Minibinder interface with a DeoR/GlpR family regulator

The target was a DeoR/GlpR family DNA-binding transcription regulator from Alteromonadaceae, or possibly one domain of it. The site was a hydrophobic patch formed by helices and loops, with polar and charged edges.

Target sequence: MKATNPKIKLIKETLITNGSVNVLTLAKDLSVSEVSIRKYLSELEKQQFCIRTHGGAVLVQQVSRANDVLAFDQKKADIAALAASLIPAGARIILDSGTTTAQMLPFLQKIPNLVVMTNSLPVATALTEYSKNATVLMCGGTWDPMSQSFQGQMSEKMIASYNFEMAFVGASGIDLAQGTTTFHELTKLSQVMSTVSEQTIVLAESNKLSKKMPNLELPWANISTLVTDNLINEDAVHQIEQKGVVVRTTSQKEK

Starting binder, 63 residues: NDYIDLDDLSDLDLEQYELIFEMSFSDDGDSSTADFYQSKDGKYLAVYYEEDGEPYARVYKLN

Backbone model:
């Protein structure tokens, strides 16, 4: 089992705040040995978080990645578990890029005879590493580093040559009247995924209802099911259901 | 999907579970993993991770 060390967390916070740390000062402040501090700083250097100096370390200025696609999140995992439960044995599915759809991967592992297409490099990599019996189809095209996925006309043509039973897509925002919303540069590929699939399943945390995004991605008419958490407002659920969309929520809090 | 929260994995018979997947996990910049264990009968999937030094485990019932 692996654990987040609270002392490493504090060292990281100090590095972010001050730009540098000193071994003697950290050892005193955290009440640990200098040997332990040097070990922690060496571990952080291996992660490329800092560069060791003679008496401490300095913060590596990092370009923030907007999307660590396979980063675990419990709320997203609950949504993903529910979405994966909709998949029958032998299904042919397509997974869009996104952090919530990527949470489905552990839940797919025992579905027999699955065929999975994705345009996400991290998702395809994880599928080939962990899935023994799934057929994995990798959609290529033009690399987009922000989404860690392939996009563009060649991606669209490749996807359009296939048919799927289910498409699983995320959402950057949800407009109650219109559907899912996103930045315009990503809208075409999810639309093609929806077009070639019998069902389109949107995975989204309920907080996406409060997020304003500039472009319509998928209209409600193209969405079969919204899978979301149990914090979604009941009036929002009713409005979405009136559009013909099935809404599924994760575990409900009992009263 | 039904689930059960556990304090840690000690309440599971780990001989009946297999580690099948690891996801990265970042808590305020810390790097660790969330580990997924599936029961050998295929009915359950457990995730284990630690956040702020505290363990979390959730067991999902699969169909």
């Amino acid at each position: 089992m692996k654990a987040t060390n609270p002392k490493i967390k504090l060292i990281k916070e100090t590095l972010i705040t001050n730009g540098s740390v000193n071994v003697l000062t950290l050892a005193k402040d955290l009440s640990v040995s200098e040997v332990s501090i040097r070990k922690y700083l060496s571990e952080l250097e291996k992660q490329q978080f800092c560069i060791r100096t003679h008496g401490g370390a300095v913060l590596v200025q990092q370009v923030s990645r907007a999307n660590d696609v396979l980063a675990f999140d419990q709320k997203k995992a609950d949504i993903a578990a529910l979405a994966a439960s909709l998949i029958p044995a032998g299904a042919r599915i397509i997974l869009d890029s996104g952090t919530t759809t990527a949470q489905m991967l552990p839940f797919l592992q025992k579905i027999p005879n699955l065929v999975v297409m994705t345009n996400s490099l991290p998702v395809a990599t994880a599928l080939t590493e962990y899935s023994k019996n799934a057929t994995v189809l990798m959609c290529g095209g033009t690399w987009d580093p922000m989404s860690q996925s392939f996009q563009g006309q060649m991606s669209e043509k490749m996807i359009a040559s296939y048919n799927f039973e289910m498409a699983f897509v995320g959402a950057s925002g949800i407009d109650l009247a219109q559907g899912t919303t996103t930045f315009h540069e990503l809208t075409k590929l999810s639309q093609v995924m929806s077009t070639v699939s019998e069902q389109t399943i949107v995975l989204a945390e309920s907080n996406k209802l409060s997020k304003k995004m500039p472009n319509l991605e998928l209209p409600w008419a193209n969405i079969s099911t919204l899978v979301t958490d149990n914090l979604i407002n009941e009036d929002a659920v009713h409005q979405i259901e009136q559009k013909g969309v099935v809404v599924r929520t994760t575990s409900q809090k009992e009263k | 999907n039904d689930y059960i929260d556990l304090d840690d994995l000690s309440d599971l018979d780990l001989e009946q579970y297999e580690l099948i997947f690891e996801m990265s996990f970042s808590d305020d910049g810390d790097s660790s993993t969330a580990d997924f264990y599936q029961s050998k009968d295929g009915k359950y999937l457990a995730v284990y991770y630690e956040e702020d030094g505290e363990p979390y485990a959730r067991v999902y019932k699969l169909n």

The binder's strands faced target F72, P106 and F107. Every structure here, and every gain, loss or tie, was computed rather than measured. Each design was made from the best so far, called the template, and compared with it.

The first design combined Y60W and N63T. Binder Y60, on strand 5, had hydrogen-bonded to target Q74 and D78, while the terminal N63 grazed target S85. Predicted affinity fell. W60 kept the D78 bond but lost Q74, suggesting that tyrosine's hydroxyl suited this polar edge better.

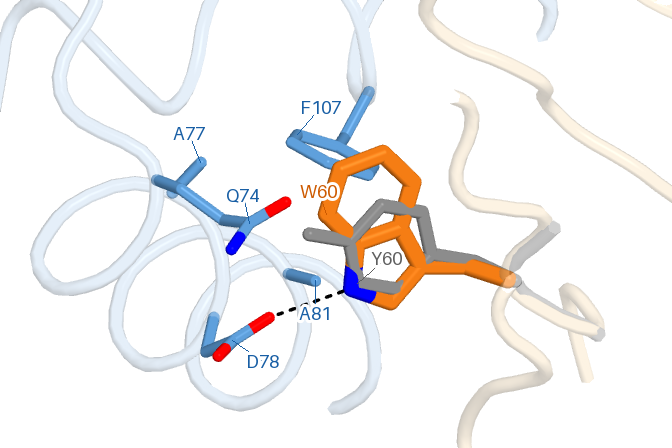
Y60W near target Q74, D78 and F107, with the old side chain gray, the new one orange and target residues blue. The close-ups each come from a single predicted structure, whose polar contacts are dashed; some don't hold up in repeat predictions, and the text doesn't count them.

Y3F, M23R and E50V came next. Y3 had touched target S251, M23 on strand 2 lay among target L70, F72, Q103 and P106, and E50 had no lasting contact. This design was predicted to bind far more weakly. It could not be placed reliably, perhaps because arginine brought charge into a largely nonpolar patch.

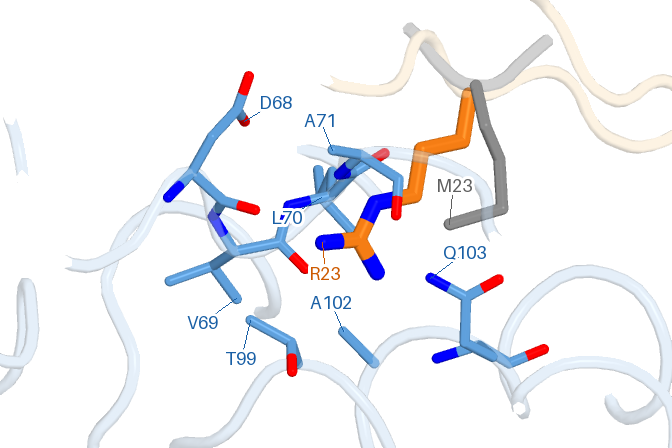
M23R, overlaid on the template's pose, near target L70, A102 and Q103.

N1M and E22K altered the first residue, which had a backbone hydrogen bond with target S251, and a strand 2 residue that brushed target Y130. Predicted affinity rose, and this became the template. M1 kept the bond and added packing against target A81 and S85, a plausible source of the gain, since K22 remained peripheral.

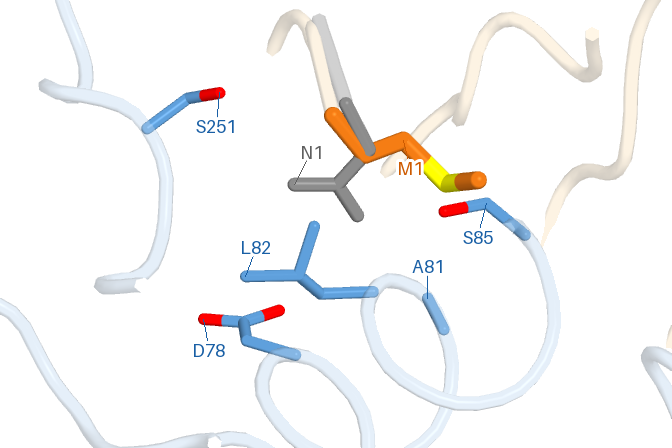
N1M beside target A81, S85 and S251.

D2Q was paired with V47L. D2 had scarcely reached target S251, while V47, on strand 4, rested against target F72. Predicted affinity fell sharply. L47 still met F72, but binder L45 lost target P106 and M1 lost its hydrogen bond, so the larger side chain may have shifted the sheet.

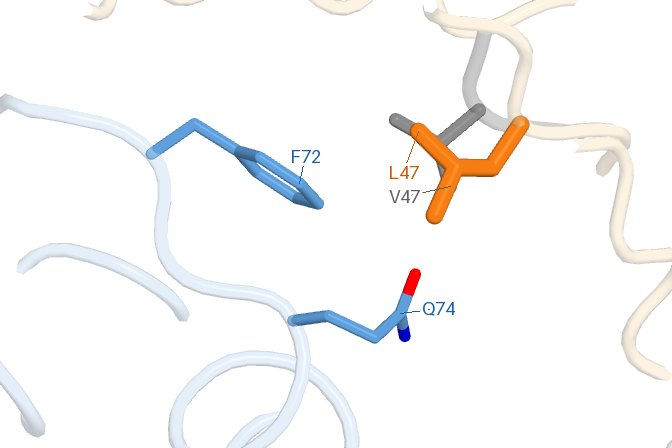
V47L with target F72 and Q74.

F21M and S24P followed. F21, on strand 2, had covered target L105, P106, Q109 and Y130, and loop residue S24 shared a backbone hydrogen bond with target F72. Predicted affinity was essentially unchanged, and the template stayed. M21 kept those partners and P24 added target N67 and L70, but binder M23 lost F72, possibly offsetting the gain.

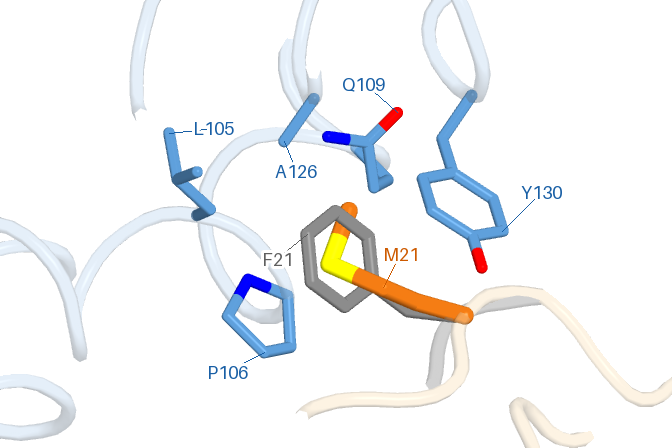
F21M among target L105, P106, Q109 and Y130.

S24P was then combined with F36Y, on strand 3, where F36 had contacted target F72, P106 and F107. The design was predicted to bind more tightly, and both changes were carried forward. Y36 held the same partners, while P24 kept the backbone bond and again reached N67 and L70. Proline may have steadied the loop, though neither change was tested alone.

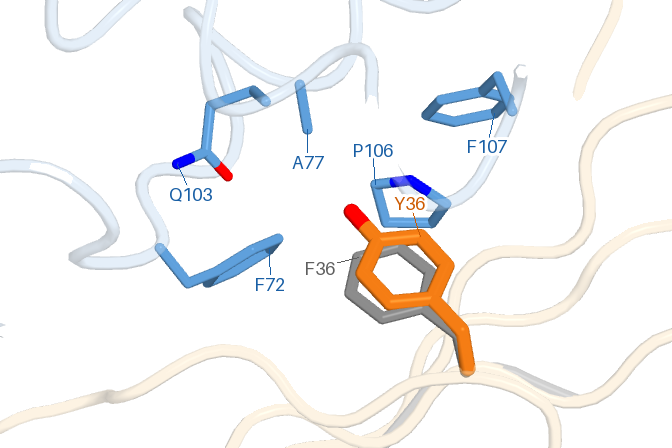
F36Y against target F72, P106 and F107.

F21M, F25Q and Y36V replaced three rings: F21 beside target L105 and Y130, and F25 and Y36 against target F72. Predicted affinity fell steeply. Neither Q25 nor V36 held F72, V36 also lost target F107, and M21 lost target Q109 and A126. As F21M had been tolerated earlier, uncovering F72 and F107 seemed the likelier cause.

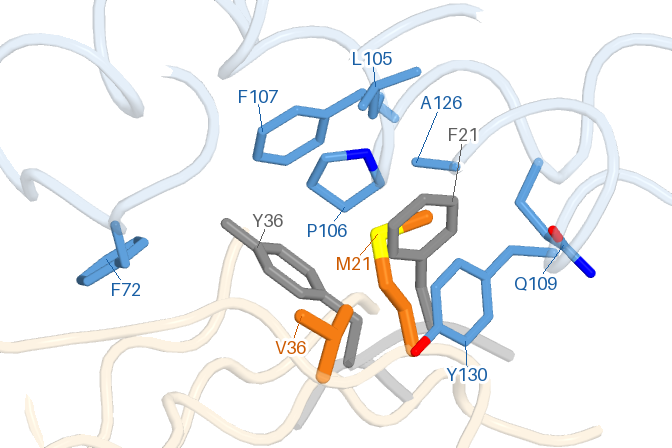
F21M and Y36V with target F72, P106, F107 and Y130.

I20P and L62F changed a strand 2 residue touching target Q109 and a loop residue touching target K110. Weaker binding was predicted. F62 gained target F107, but P20 lost Q109. Proline lacks a backbone NH and may have disturbed the strand.

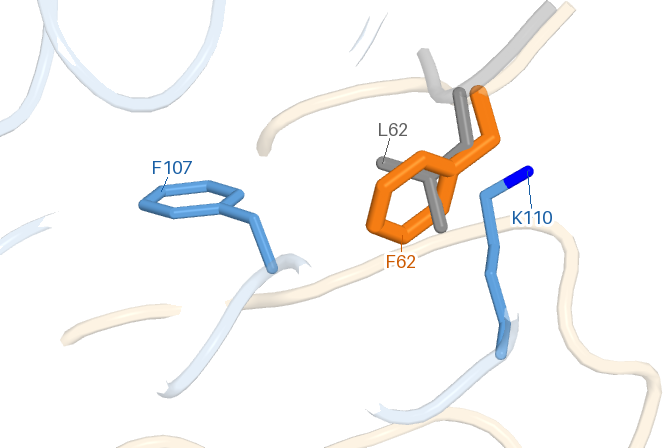
L62F near target F107 and K110.

M1Y came with Y49S. M1 had contacted target A81 and S251, and Y49, on strand 4, leaned on target F72. Predicted affinity fell. Y1 reached target S85 and F107 but gave up the S251 bond. S49 still touched F72, though serine probably covered it less well.

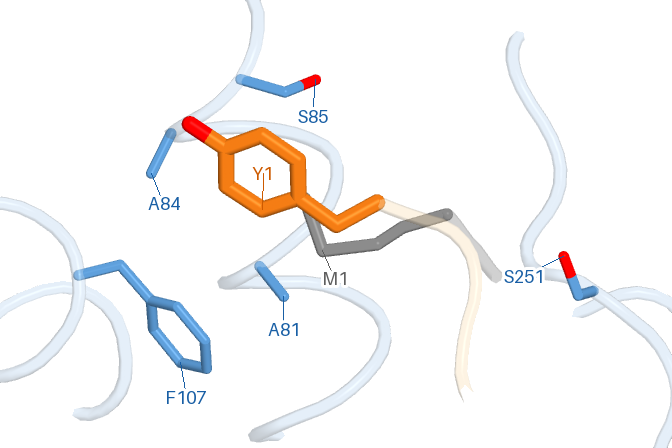
M1Y with target A81, S85, F107 and S251.

Y3L, F21L and K22R were tried together. Y3, on strand 1, had engaged target Q252 and K253, F21 spanned the patch around target L105, and K22 skimmed target Y130. The design was predicted to bind more weakly. L3 lost K253, L21 lost target Q109 and A126, and R22 stayed marginal. The leucines apparently lacked the rings' reach.

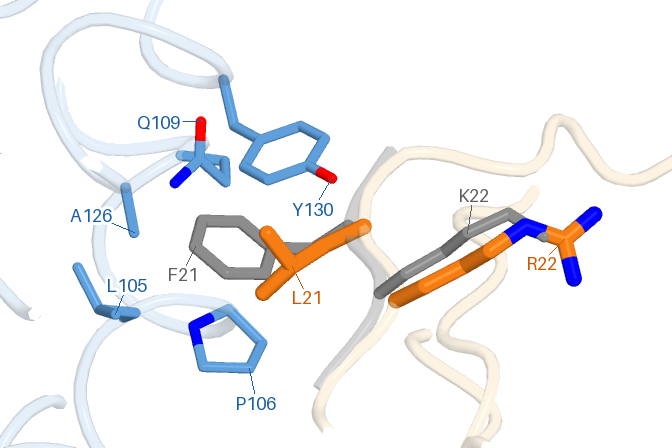
F21L and K22R near target L105, Q109, A126 and Y130.

I20L accompanied R58H. I20 had rested on target Q109, while R58, on strand 5, touched target Q74 and formed a salt bridge with target D78. A large fall in predicted affinity followed. L20 retained Q109 and H58 hydrogen-bonded to Q74, but the salt bridge vanished. The shorter, mostly neutral histidine was probably a poor partner for D78.

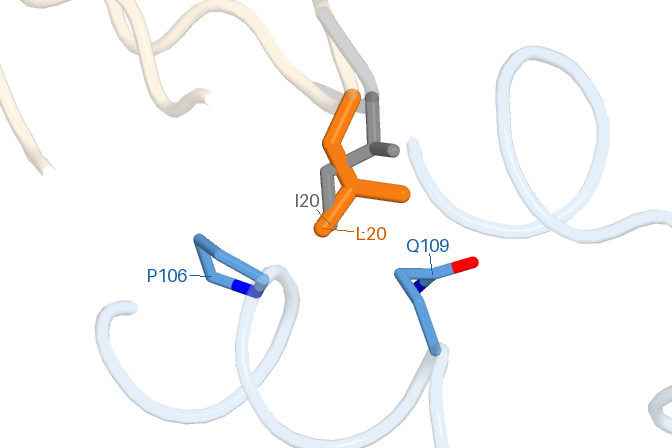
I20L beside target P106 and Q109.

D2S, Q38L and P55D changed residues with little contact: D2 grazed target S251, Q38 on strand 3 grazed target K110, and P55 had no regular partner. Predicted affinity rose, and all three entered the template. S2 hydrogen-bonded to target E254, L38 packed against K110, and binder D5 and E18 formed salt bridges with target K253 and K132, respectively. Removing a negative charge near E254 may have helped, as may leucine's fit against the lysine's hydrocarbon stem.

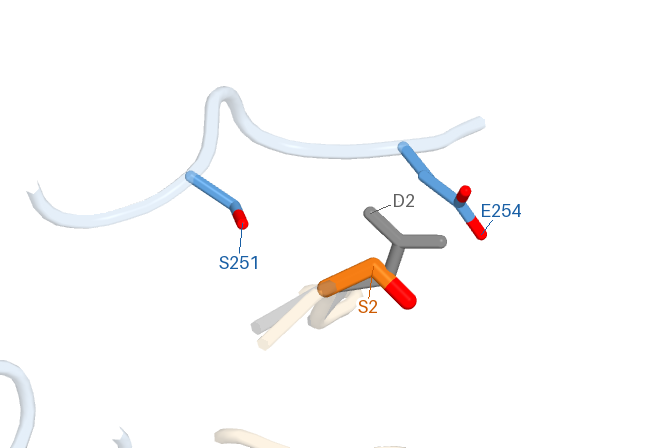
D2S near target S251 and E254.

M1G and N63D altered both termini, where M1 had contacted target A81 and S251 and N63 made a backbone hydrogen bond with target K110. Predicted affinity fell greatly. No dependable binding position emerged, so contacts could not explain the result.

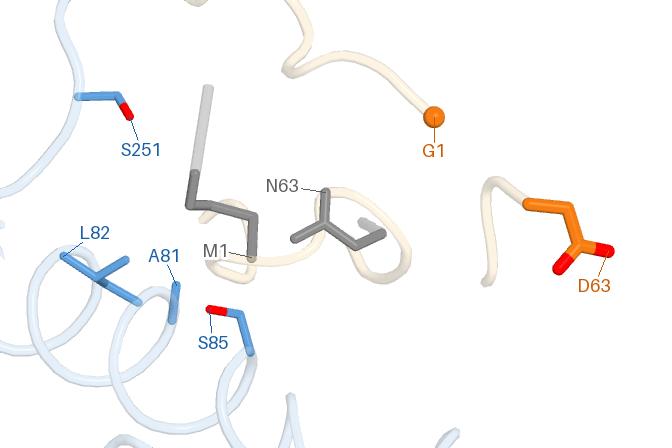
M1G and N63D, overlaid on the template's pose, with target A81, S85 and S251.

M1Y was also paired with M23Q. M1 had sat against target A81, and M23 against target L70, Q103 and P106. Much weaker binding was predicted. Y1 kept the S251 bond and packed more widely. Q23 hydrogen-bonded to Q103 and the L70 backbone but left P106, and binder Y60 lost its bond to target Q74. As with arginine, polarity at position 23 may have been costly.

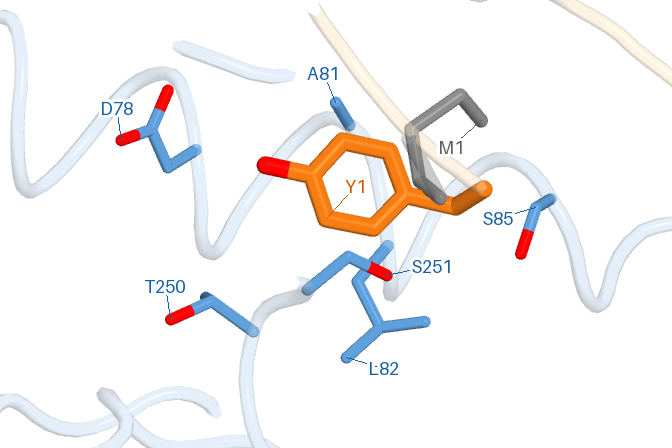
M1Y among target D78, A81, L82 and S251.

F21M was combined with K61D. F21 had occupied its patch around target L105, while K61, on strand 5, made no consistent contact. Predicted affinity held about level, and the template was retained. M21 lost target A126 and D61 formed a salt bridge with target K253, while N-terminal contacts rearranged. These effects may have cancelled.

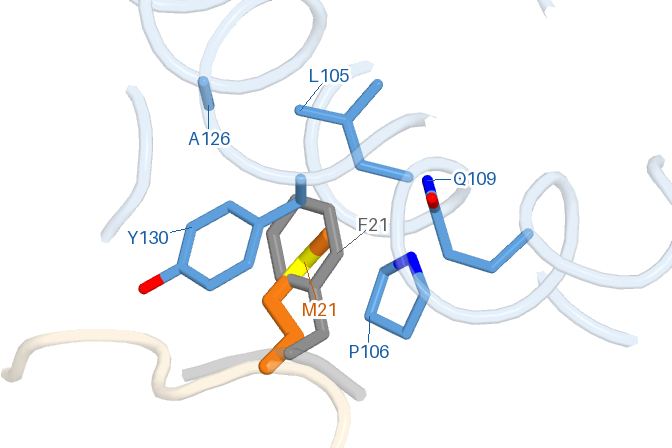
F21M with target L105, Q109, A126 and Y130.

The best design carried N1M, D2S, E22K, S24P, F36Y, Q38L and P55D, and was predicted to bind far more tightly than the start.

Final sequence: MSYIDLDDLSDLDLEQYELIFKMPFSDDGDSSTADYYLSKDGKYLAVYYEEDGEDYARVYKLN

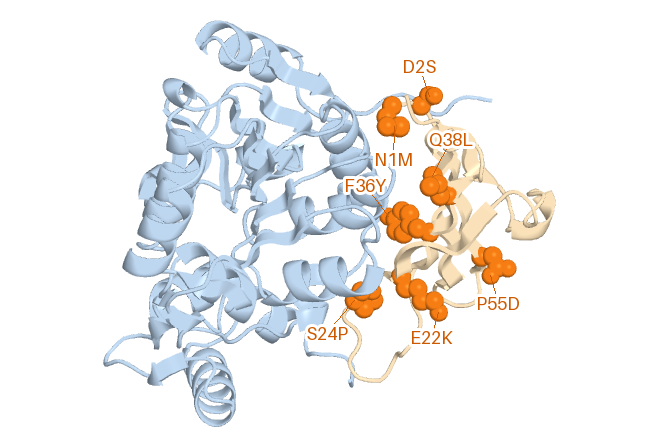
The final complex, with the target pale blue, the binder pale orange and side chains that differ from the start as orange spheres.

The predictions favored hydrophobic cover over target L70, F72, P106 and F107, supplied by binder M23, P24, F25, Y36, L45, V47 and Y49, with phenylalanine or methionine at position 21 alongside. At the edges they favored binder R58 and Y60 facing target Q74 and D78, M1 on target A81, a small polar S2 by target E254, and L38 against target K110. They disfavored designs with polar residues at 23, smaller replacements for the rings around F72, extra bulk at 47 or 60, proline at 20, or no salt bridge from 58. Because changes always came in groups, these single-position preferences remained inferences.